The target is a mannose-6-phosphate isomerase of the cupin superfamily, from Flavobacteriales: MKKQFWLFGSKVSVLQGSEDTEGRFDLVEGIFPVGSRSPFHVHTKYSETLYVLDGEALIITPGGKSIVKAGDHLFIPQNTPHAVHNNSENQELKALAVASPSGFGTLIRAVGLDVIEGQVQPSGEHDFQLVQKILHDLGDEILPPPQV

The starting binder is a nanobody (VHH) of 126 residues: QVQLQESGGGLVQAGGSLRLSCAASGSNVIIVGMGWYRQAPGKEREFVAGISSNGKTYYADSVKGRFTISRDNAKNTVYLQMNSLKPEDTAVYYCAVIVLPFWWVGHPFEGVYDYWGQGTQVTVSS

The two are predicted to dock like this:
């Protein structure tokens, strides 16, 4: 049974982490509820590929917006500001993410809240001081909102 | 819930200075990014200045060298020092903050990362 975590209201699993890949990448599966959206942010030490398994993602960059449908993918180069939204009003977004090199899996394992059988939502809070520290160490920056 | 209180706006002559403040309050939130935006009558809201979660500052080209953004983490307050003000700086200035997601059992979805203030008027006369 794969280990799942609540991360900021989404369910995520580290399918392959740093120990598996010798630091070369993390493979993460995520399930994002209707209404989920990330803040505008940038990864300064790794790239990200998002492969949509089910549902539809909206990716926002300074260059514009991209819709990524099931069966499609999008590569987000290192140092590219972006936000990811579930673009559906009625369907969960299920996606794989490849972060290369490893780092994102460390965040999930350190601050993720264990998903307990029978729970439909988290019952606690993240350690947000630890979240800030790990994001800083990974070189992840939360940016001011994009222009409205 | 995060609540934002902007202050420091007003009427000032061209060449003058103002300092805007935005104090953020709310339980169980960590503010990780802050920005100032402005909207002049008949125009779209535009970015003015921001601070990322790692403390890096960003400025619109139109204000570089004249405006300085800063924050006081102990007070959860962001400031915008506006020097050498011009009539074209006349606008309603809004602060926005980014918080780390927060949820409890039964909480609405984690989709709310940014909160916006009500705005403060800055008027620069000739």
């Amino acid at each position: 049974m794969k280990k799942q975590f609540w991360l900021f209201g989404s369910k995520v699993s580290v399918l392959q982490g740093s120990e598996d890949t010798e630091g070369r990448f993390d493979l993460v599966e995520g399930i994002f509820p209707v209404g989920s959206r990330s803040p505008f942010h940038v990864h300064t030490k790794y790239s990200e590929t998002l492969y949509v398994l089910d549902g539809e993602a909206l990716i926002i960059t300074p260059g514009g917006k991209s819709i990524v449908k099931a069966g499609d993918h999008l590569f987000i180069p290192q140092n590219t500001p972006h936000a990811v939204h579930n673009n559906s009003e009625n369907q969960e977004l299920k996606a794989l993410a490849v972060a290369s090199p490893s780092g994102f899996g460390t965040l999930i394992r350190a601050v993720g809240l264990d998903v307990i059988e029978g729970q439909v939502q988290p019952s606690g809070e993240h350690d947000f001081q630890l979240v800030q520290k790990i994001l800083h160490d990974l070189g992840d920056e939360i940016l001011p909102p994009p222009q409205v | 819930q995060v609540q934002l209180q902007e202050s420091g706006g007003g009427l000032v002559q061209a060449g003058g200075s103002l300092r805007l403040s935005c104090a953020a309050s709310g339980s169980n939130v960590i503010i990780v990014g802050m920005g100032w935006y402005r909207q002049a009558p008949g125009k779209e809201r535009e970015f003015v200045a921001g601070i990322s979660s790692n403390g890096k500052t960003y400025y619109a080209d139109s204000v570089k060298g004249r405006f300085t953004i800063s924050r006081d983490n102990a007070k959860n307050t962001v400031y915008l020092q506006m020097n050498s003000l011009k009539p074209e700086d006349t606008a309603v200035y809004y602060c926005a903050v980014i918080v780390l997601p927060f949820w409890w059992v039964g909480h609405p979805f984690e989709g709310v990362y940014d909160y916006w203030g009500q705005g403060t008027q800055v008027t620069v006369s000739s």

The site on the target includes the strand from Asp140 to Ile142, the loop after it containing Pro144 and Pro145, a helix bearing Phe128, and loops around Phe8, Arg37 and Glu125. In the starting design, the binder's CDR2 lies against the strand, framework residues meet the proline loop, and CDR3 covers most of the remainder. Residues are numbered sequentially along each chain, with no antibody numbering scheme. All structures and binding outcomes here are computed predictions, not measurements. Each candidate adds several mutations to the best design so far, which limits what can be assigned to any one of them.

The I51M, S53K and P101M variant, set against the starting design, is predicted to be a much weaker binder. No reliable bound arrangement emerges. In the parent, Ser53 of CDR2 hydrogen-bonds to the backbone of target Ile142, Ile51 grazes target Pro144, and Pro101 of CDR3 rests on target Phe8. A long lysine may disturb the close backbone pairing, and losing the proline may loosen CDR3.

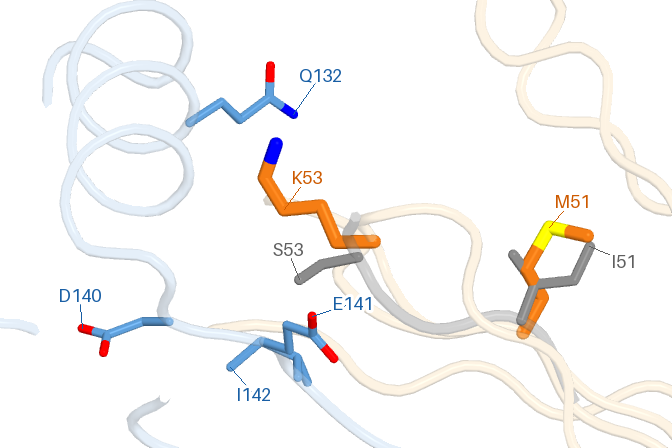
S53K and I51M near target Gln132 and Asp140 to Ile142, with old side chains in gray, new ones in orange and target residues in blue. Each close-up shows one of several predicted models, with close polar atoms joined by dashes; only those that persist from model to model count as bonds in the text.

The S53I, F102I and W104Y mutant looks like a large step backward in predicted binding. Its position on the target is uncertain. Isoleucine replaces the hydroxyl of Ser53 with branched bulk, which may fit poorly against the target strand. The CDR3 mutations alter Phe102, which lightly touches target Phe128, and Trp104, which lies on target Glu125.

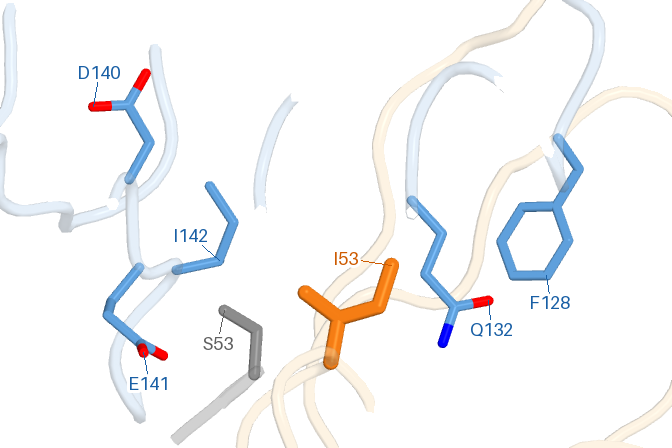
S53I beside target Phe128, Gln132 and Asp140 to Ile142.

For L100I, G106D and V112T, all in CDR3, the predicted change in binding is a large decrease. The complex cannot be modelled with confidence. Binder Gly106 and Val112 have only marginal contacts, with target Gln121 and Arg37 respectively, whereas Leu100 sits against Phe128 and Val131 of the target helix. Isoleucine is equally hydrophobic but branches closer to the backbone, so shape may matter here.

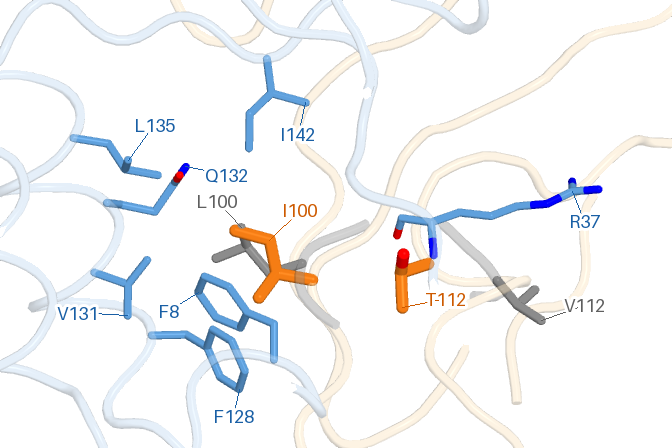
L100I and V112T, with target residues including Arg37, Phe128 and Val131.

Once N54I and D114Q are made, the binder is expected to grip the target far more loosely. Again there is no dependable placement. Asn54 of CDR2 lies against target Glu141, an acidic neighbor poorly matched to isoleucine. Asp114 of CDR3 forms a salt bridge with target Arg37, which neutral glutamine cannot reproduce.

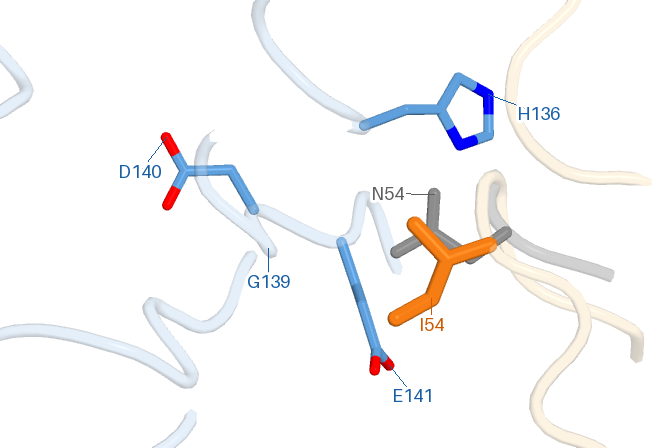
N54I near target His136 and Gly139 to Glu141.

The candidate with P101T, W103F and D114S is predicted to be a much weaker binder than the starting design. Thr101 gives up the proline's contact with target Phe8. Phe103 only brushes target Gly124 and Glu125, whereas the tryptophan rests on Pro122 and His126. Ser114 loses the salt bridge, and binder Tyr113 no longer packs along target Arg37 to Pro39. CDR3 thus appears to loosen at several points, and small gains at target Asp140 and Pro144 do not compensate.

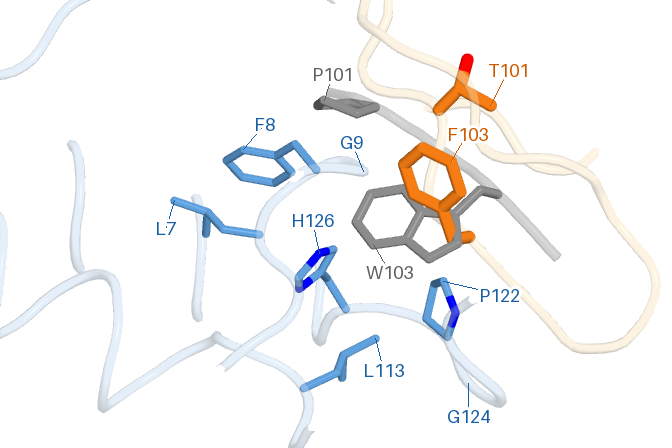
W103F and P101T, with target residues including Phe8, Pro122, Gly124 and His126.

The S53M, N54R, I98T and F109W mutant looks like a step backward in the prediction. Several contacts are new. In CDR2, Arg54 forms a salt bridge with target Glu141 and hydrogen-bonds to His136 and the Asp140 backbone. In CDR3, Trp109 reaches target Gly9, and Thr98 exchanges packing on target Pro145 for contact with Pro39 and a hydrogen bond to the Leu143 backbone. However, Met53 lies against target Gln132, and the hydrogen bonds to Ile142 disappear. Losing the strand pairing may outweigh the additions.

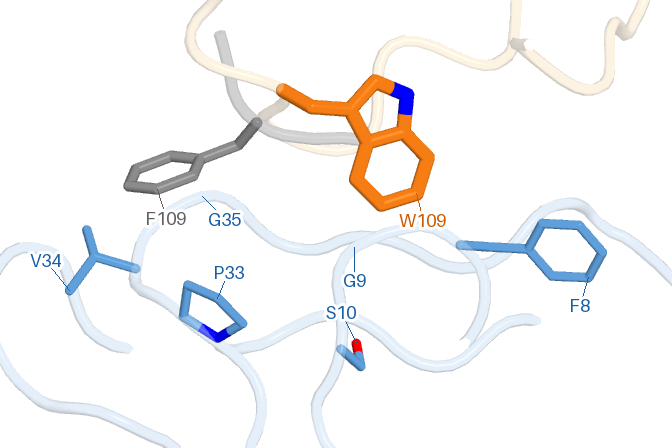
F109W near target Phe8 to Ser10 and Pro33 to Gly35.

For V32L, W104Y and Y113W, the predicted change in binding is an increase. Leu32 of CDR1 keeps the valine's contact with target Ile142. Tyr104 leaves target Glu125 and hydrogen-bonds through its backbone to Gln121. Trp113 preserves the hydrogen bond to the target Arg37 backbone, while its larger ring packs on Phe8 and Pro39. Binder Leu100 and Phe109 also gain contacts with target Phe8 and Gly9 respectively, so fuller burial of this nonpolar patch is a plausible explanation. This candidate becomes the best design so far, and all three mutations are carried forward.

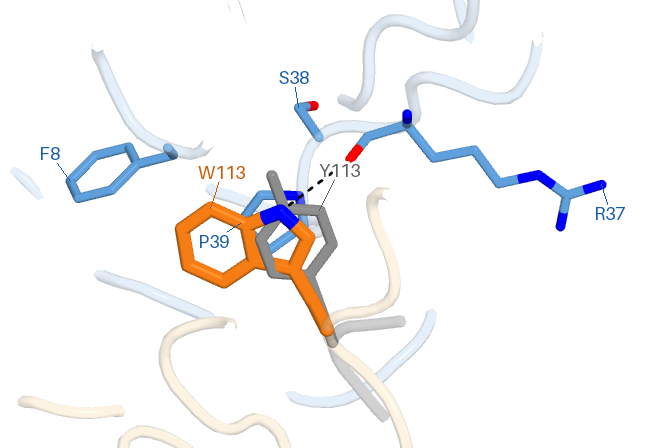
Y113W with target Phe8 and Arg37 to Pro39.

With S52N and V105L in place, the binder is expected to hold the target much more loosely than the best design so far does. No credible complex results. Ser52 of CDR2 hydrogen-bonds to target Glu141, and asparagine, although polar, may be too large to keep that geometry. Val105 of CDR3 scarcely reaches target Gln121, so its contacts offer little explanation.

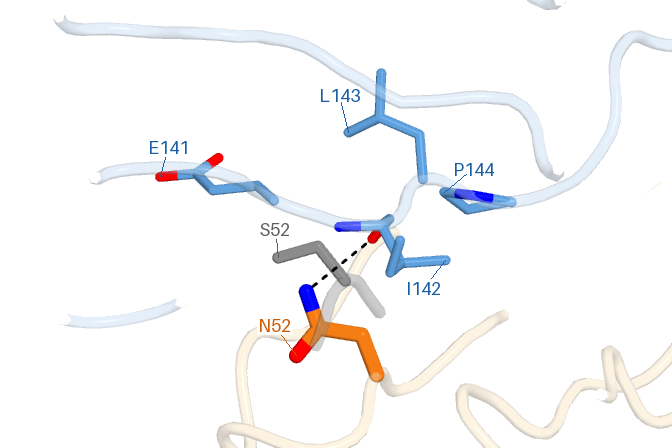
S52N beside target Glu141 to Pro144.

The L32P, S53Q, W103Y and G106A variant is predicted to bind far more weakly than the best design so far. Its bound position is unresolved. Binder Leu32 and Ser53 both engage target Ile142, where proline could distort CDR1 and glutamine could crowd the strand. The candidate also shrinks Trp103, which rests on target Phe8, Pro122 and His126, and restricts the flexible Gly106 near target Gln121.

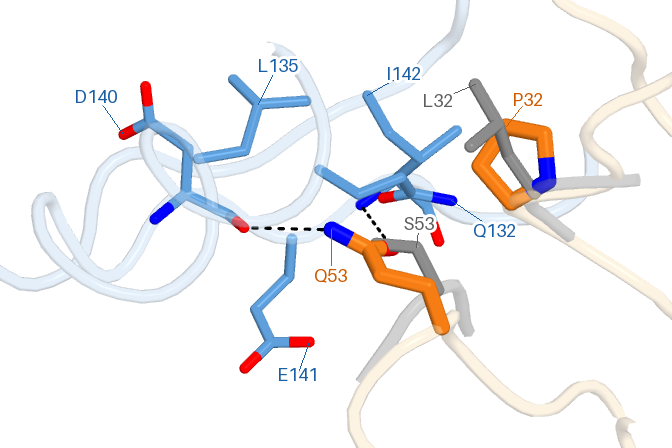
S53Q and L32P near target Gln132, Leu135 and Asp140 to Ile142.

The S53F and V105H mutant looks like a major setback for predicted binding. It too lacks a trustworthy placement. Binder Val105 makes only a glancing contact with target Gln121, making the phenyl ring at position 53, where the backbone pairs with target Ile142, the likelier cause.

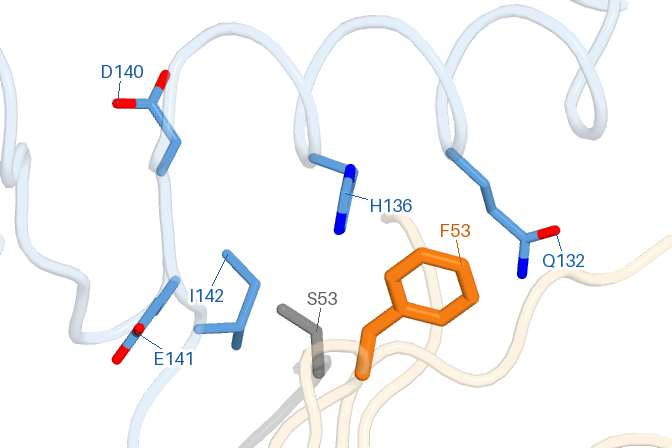
S53F beside target Gln132, His136 and Asp140 to Ile142.

For S53R and F102Y, the computed result is a large decrease in binding. The nanobody is not confidently placed. Tyrosine adds only a hydroxyl to binder Phe102, which now packs on target Phe128. Arginine at position 53 might seem to complement target Asp140 and Glu141, but the result suggests that charge does not make up for bulk at this position.

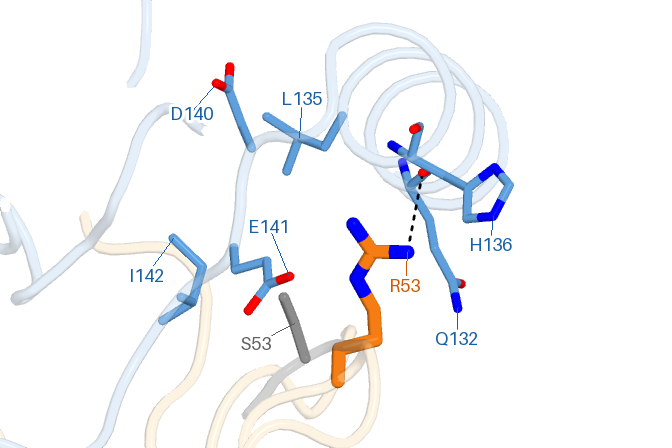
S53R with target residues including Gln132, Asp140, Glu141 and Ile142.

Once F102P, V105I and G111D are made in CDR3, the binder is expected to grip the target more loosely than the best design so far does. Ile105 gains a contact with target Ser123, and Asp111, like the glycine, only skims target Arg37. Pro102 largely loses the packing on target Phe128, and the hydrogen bond from binder Tyr104 to target Gln121 disappears. Proline may constrain this stretch of the loop unfavorably.

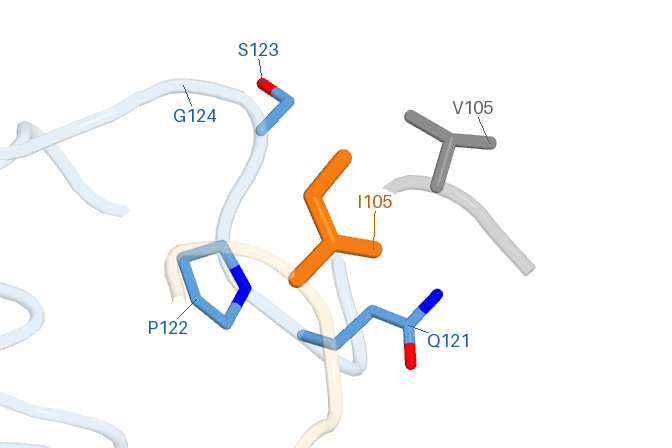
V105I near target Gln121 to Gly124, with the old binder laid onto the new pose.

The I98V and G111D variant, set against the best design so far, is predicted to be a stronger binder. Val98 keeps the contacts with target Ile142 and Pro145 and adds Pro144, while binder Asp114 also reaches Pro145. The smaller hydrophobic side chain may let the proline loop settle closer. Asp111 stays at the margin of target Gly35 and Arg37, without a salt bridge. The Tyr104 hydrogen bond to target Gln121 is lost here too, suggesting that it is dispensable, and binder Phe109 leaves target Phe8. Both mutations are carried forward.

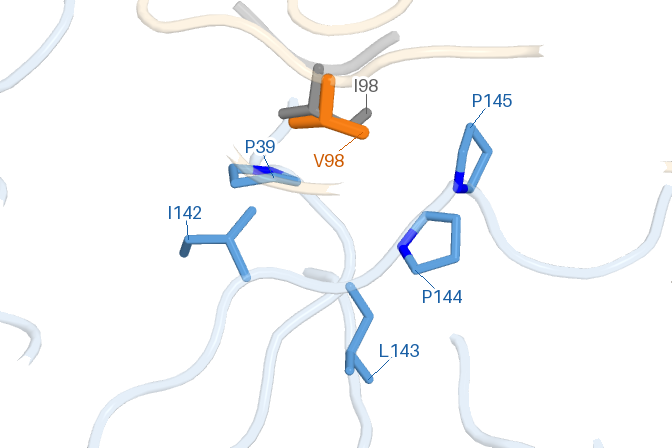
I98V with target Pro39 and Ile142 to Pro145.

The G33D, K56R, A96K and L100I mutant looks like a large step backward in the prediction. No convincing bound structure is obtained. Binder Gly33 lies just off target Ile142 to Pro144, and Ala96 packs on target Pro145, so both mutations put charge and bulk against nonpolar surface. Leu100, now touching target Phe8, Phe128 and Val131, again becomes isoleucine. K56R retains a positive charge near target Glu141. Several of these changes could account for the loss.

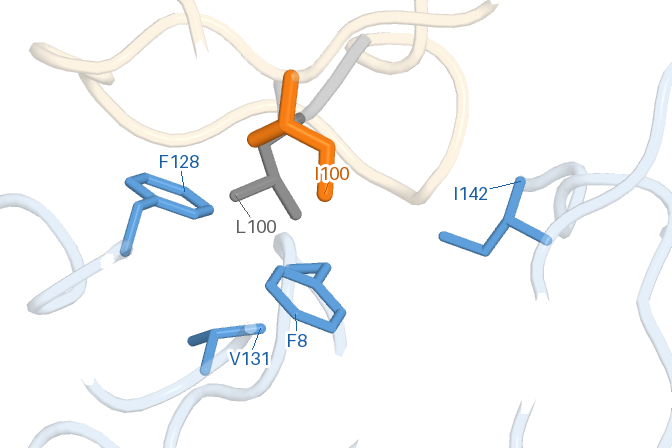
L100I among target Phe8, Phe128, Val131 and Ile142.

For V29F, G33A, F102K and V105Y, the predicted change in binding is an increase. In CDR1, Ala33 packs on target Ile142, Leu143 and Pro144, which glycine only approaches, suggesting that its methyl group fills a small gap. Phe29 makes slight contact with target Phe128. In CDR3, Lys102 maintains packing on Phe128 and adds target Glu125, a suitable neighbor for a positive charge, while Tyr105 reaches target Ser123. Binder Leu32 and Phe47 also pick up target Gln132 and Pro144 respectively. All four mutations join the best design so far.

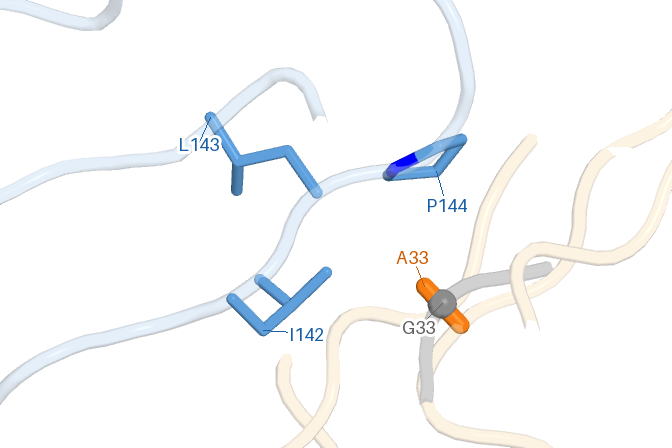
G33A beside target Ile142, Leu143 and Pro144.

With S53D and V98S, the binder is expected to grip the target more loosely than the best design so far does. Unlike the larger replacements, Asp53 preserves the hydrogen bonds and packing at target Ile142. Ser98 hydrogen-bonds to the target Leu143 backbone but abandons the packing on Ile142 and Pro145. Binder Ile30 and Leu32 lose target Gln132, and Phe47 loses Pro144. As with threonine earlier, a polar residue at position 98 appears to be a poor exchange for a hydrophobic one, although Asp53 may share the cost.

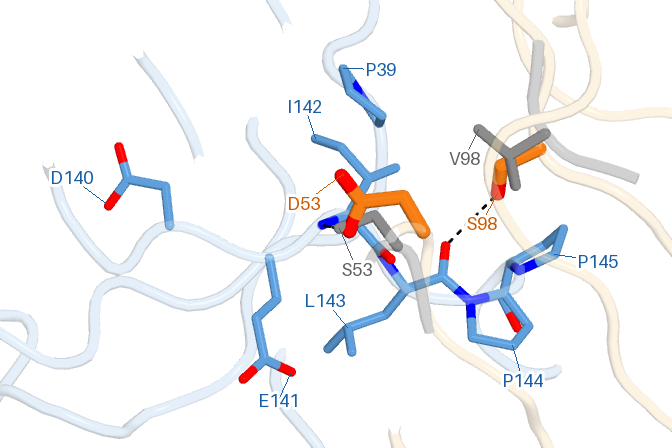
S53D and V98S with target Pro39 and Asp140 to Pro145.

The N54G, K56R and W103K variant is predicted to be a stronger binder than the best design so far. Gly54 largely withdraws from target Glu141, and Arg56 forms a salt bridge with it that the lysine does not make, although binder Tyr58 loses its hydrogen bond there. Lys103 packs on target Glu125, which the tryptophan by this stage only grazes. Nearby, binder Lys102 gains backbone pairing with target His126, and Leu100 packs on the same histidine. Better charge matching and a closer fit of CDR3 probably both contribute. All three mutations are retained.

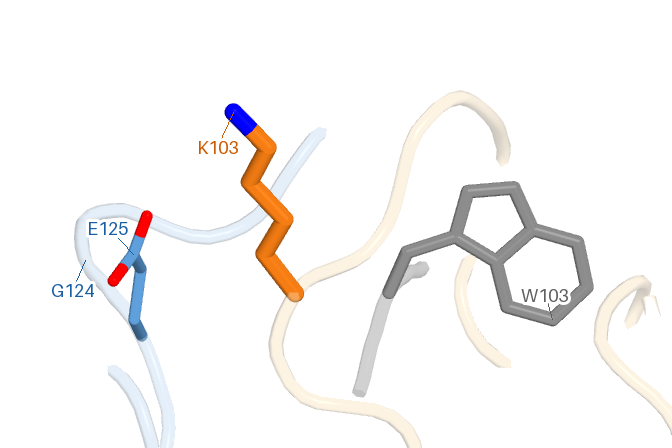
W103K beside target Gly124 and Glu125.

This candidate is the best design overall, with a confidently modelled interface and much stronger predicted binding than the start. It carries V29F, V32L, G33A, N54G, K56R, I98V, F102K, W103K, W104Y, V105Y, G111D and Y113W: QVQLQESGGGLVQAGGSLRLSCAASGSNFIILAMGWYRQAPGKEREFVAGISSGGRTYYADSVKGRFTISRDNAKNTVYLQMNSLKPEDTAVYYCAVVVLPKKYYGHPFEDVWDYWGQGTQVTVSS

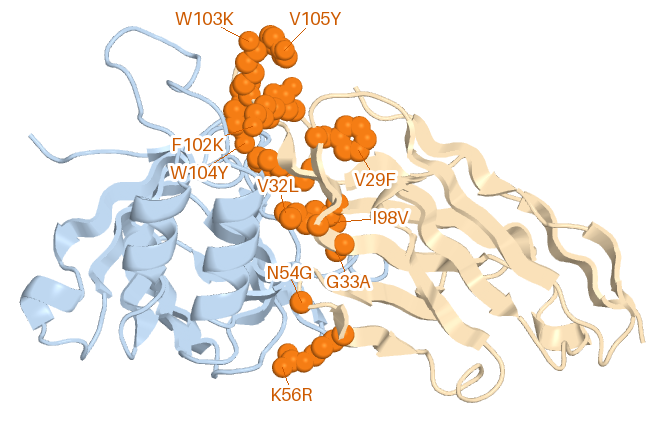
The whole final complex, with the target in pale blue, the binder in pale orange and side chains that differ from the start as orange spheres.

The predictions favor a binder that pairs its backbone with target Ile142 through a small residue, Ser53, and meets target Glu141 with Ser52 and Arg56. Along target Ile142 to Pro145, they favor compact nonpolar side chains at binder Leu32, Ala33, Ala96 and Val98, with framework Tyr37 and Trp116 against Pro145. In CDR3, they favor Leu100 against target Phe8, Phe128 and Val131, a large aromatic ring at position 113 against target Phe8 and Pro39, and Asp114 opposite target Arg37. Lysines at binder positions 102 and 103 suit the surface around target Glu125, with backbone pairing to His126.

The predictions disfavor bulk at binder position 53, a polar side chain at 98, isoleucine at 100, charged residues against the target's proline loop, and loss of the negative charge at 114. Because every candidate combines mutations, these preferences are inferences, best supported where a pattern recurs, as it does at position 53.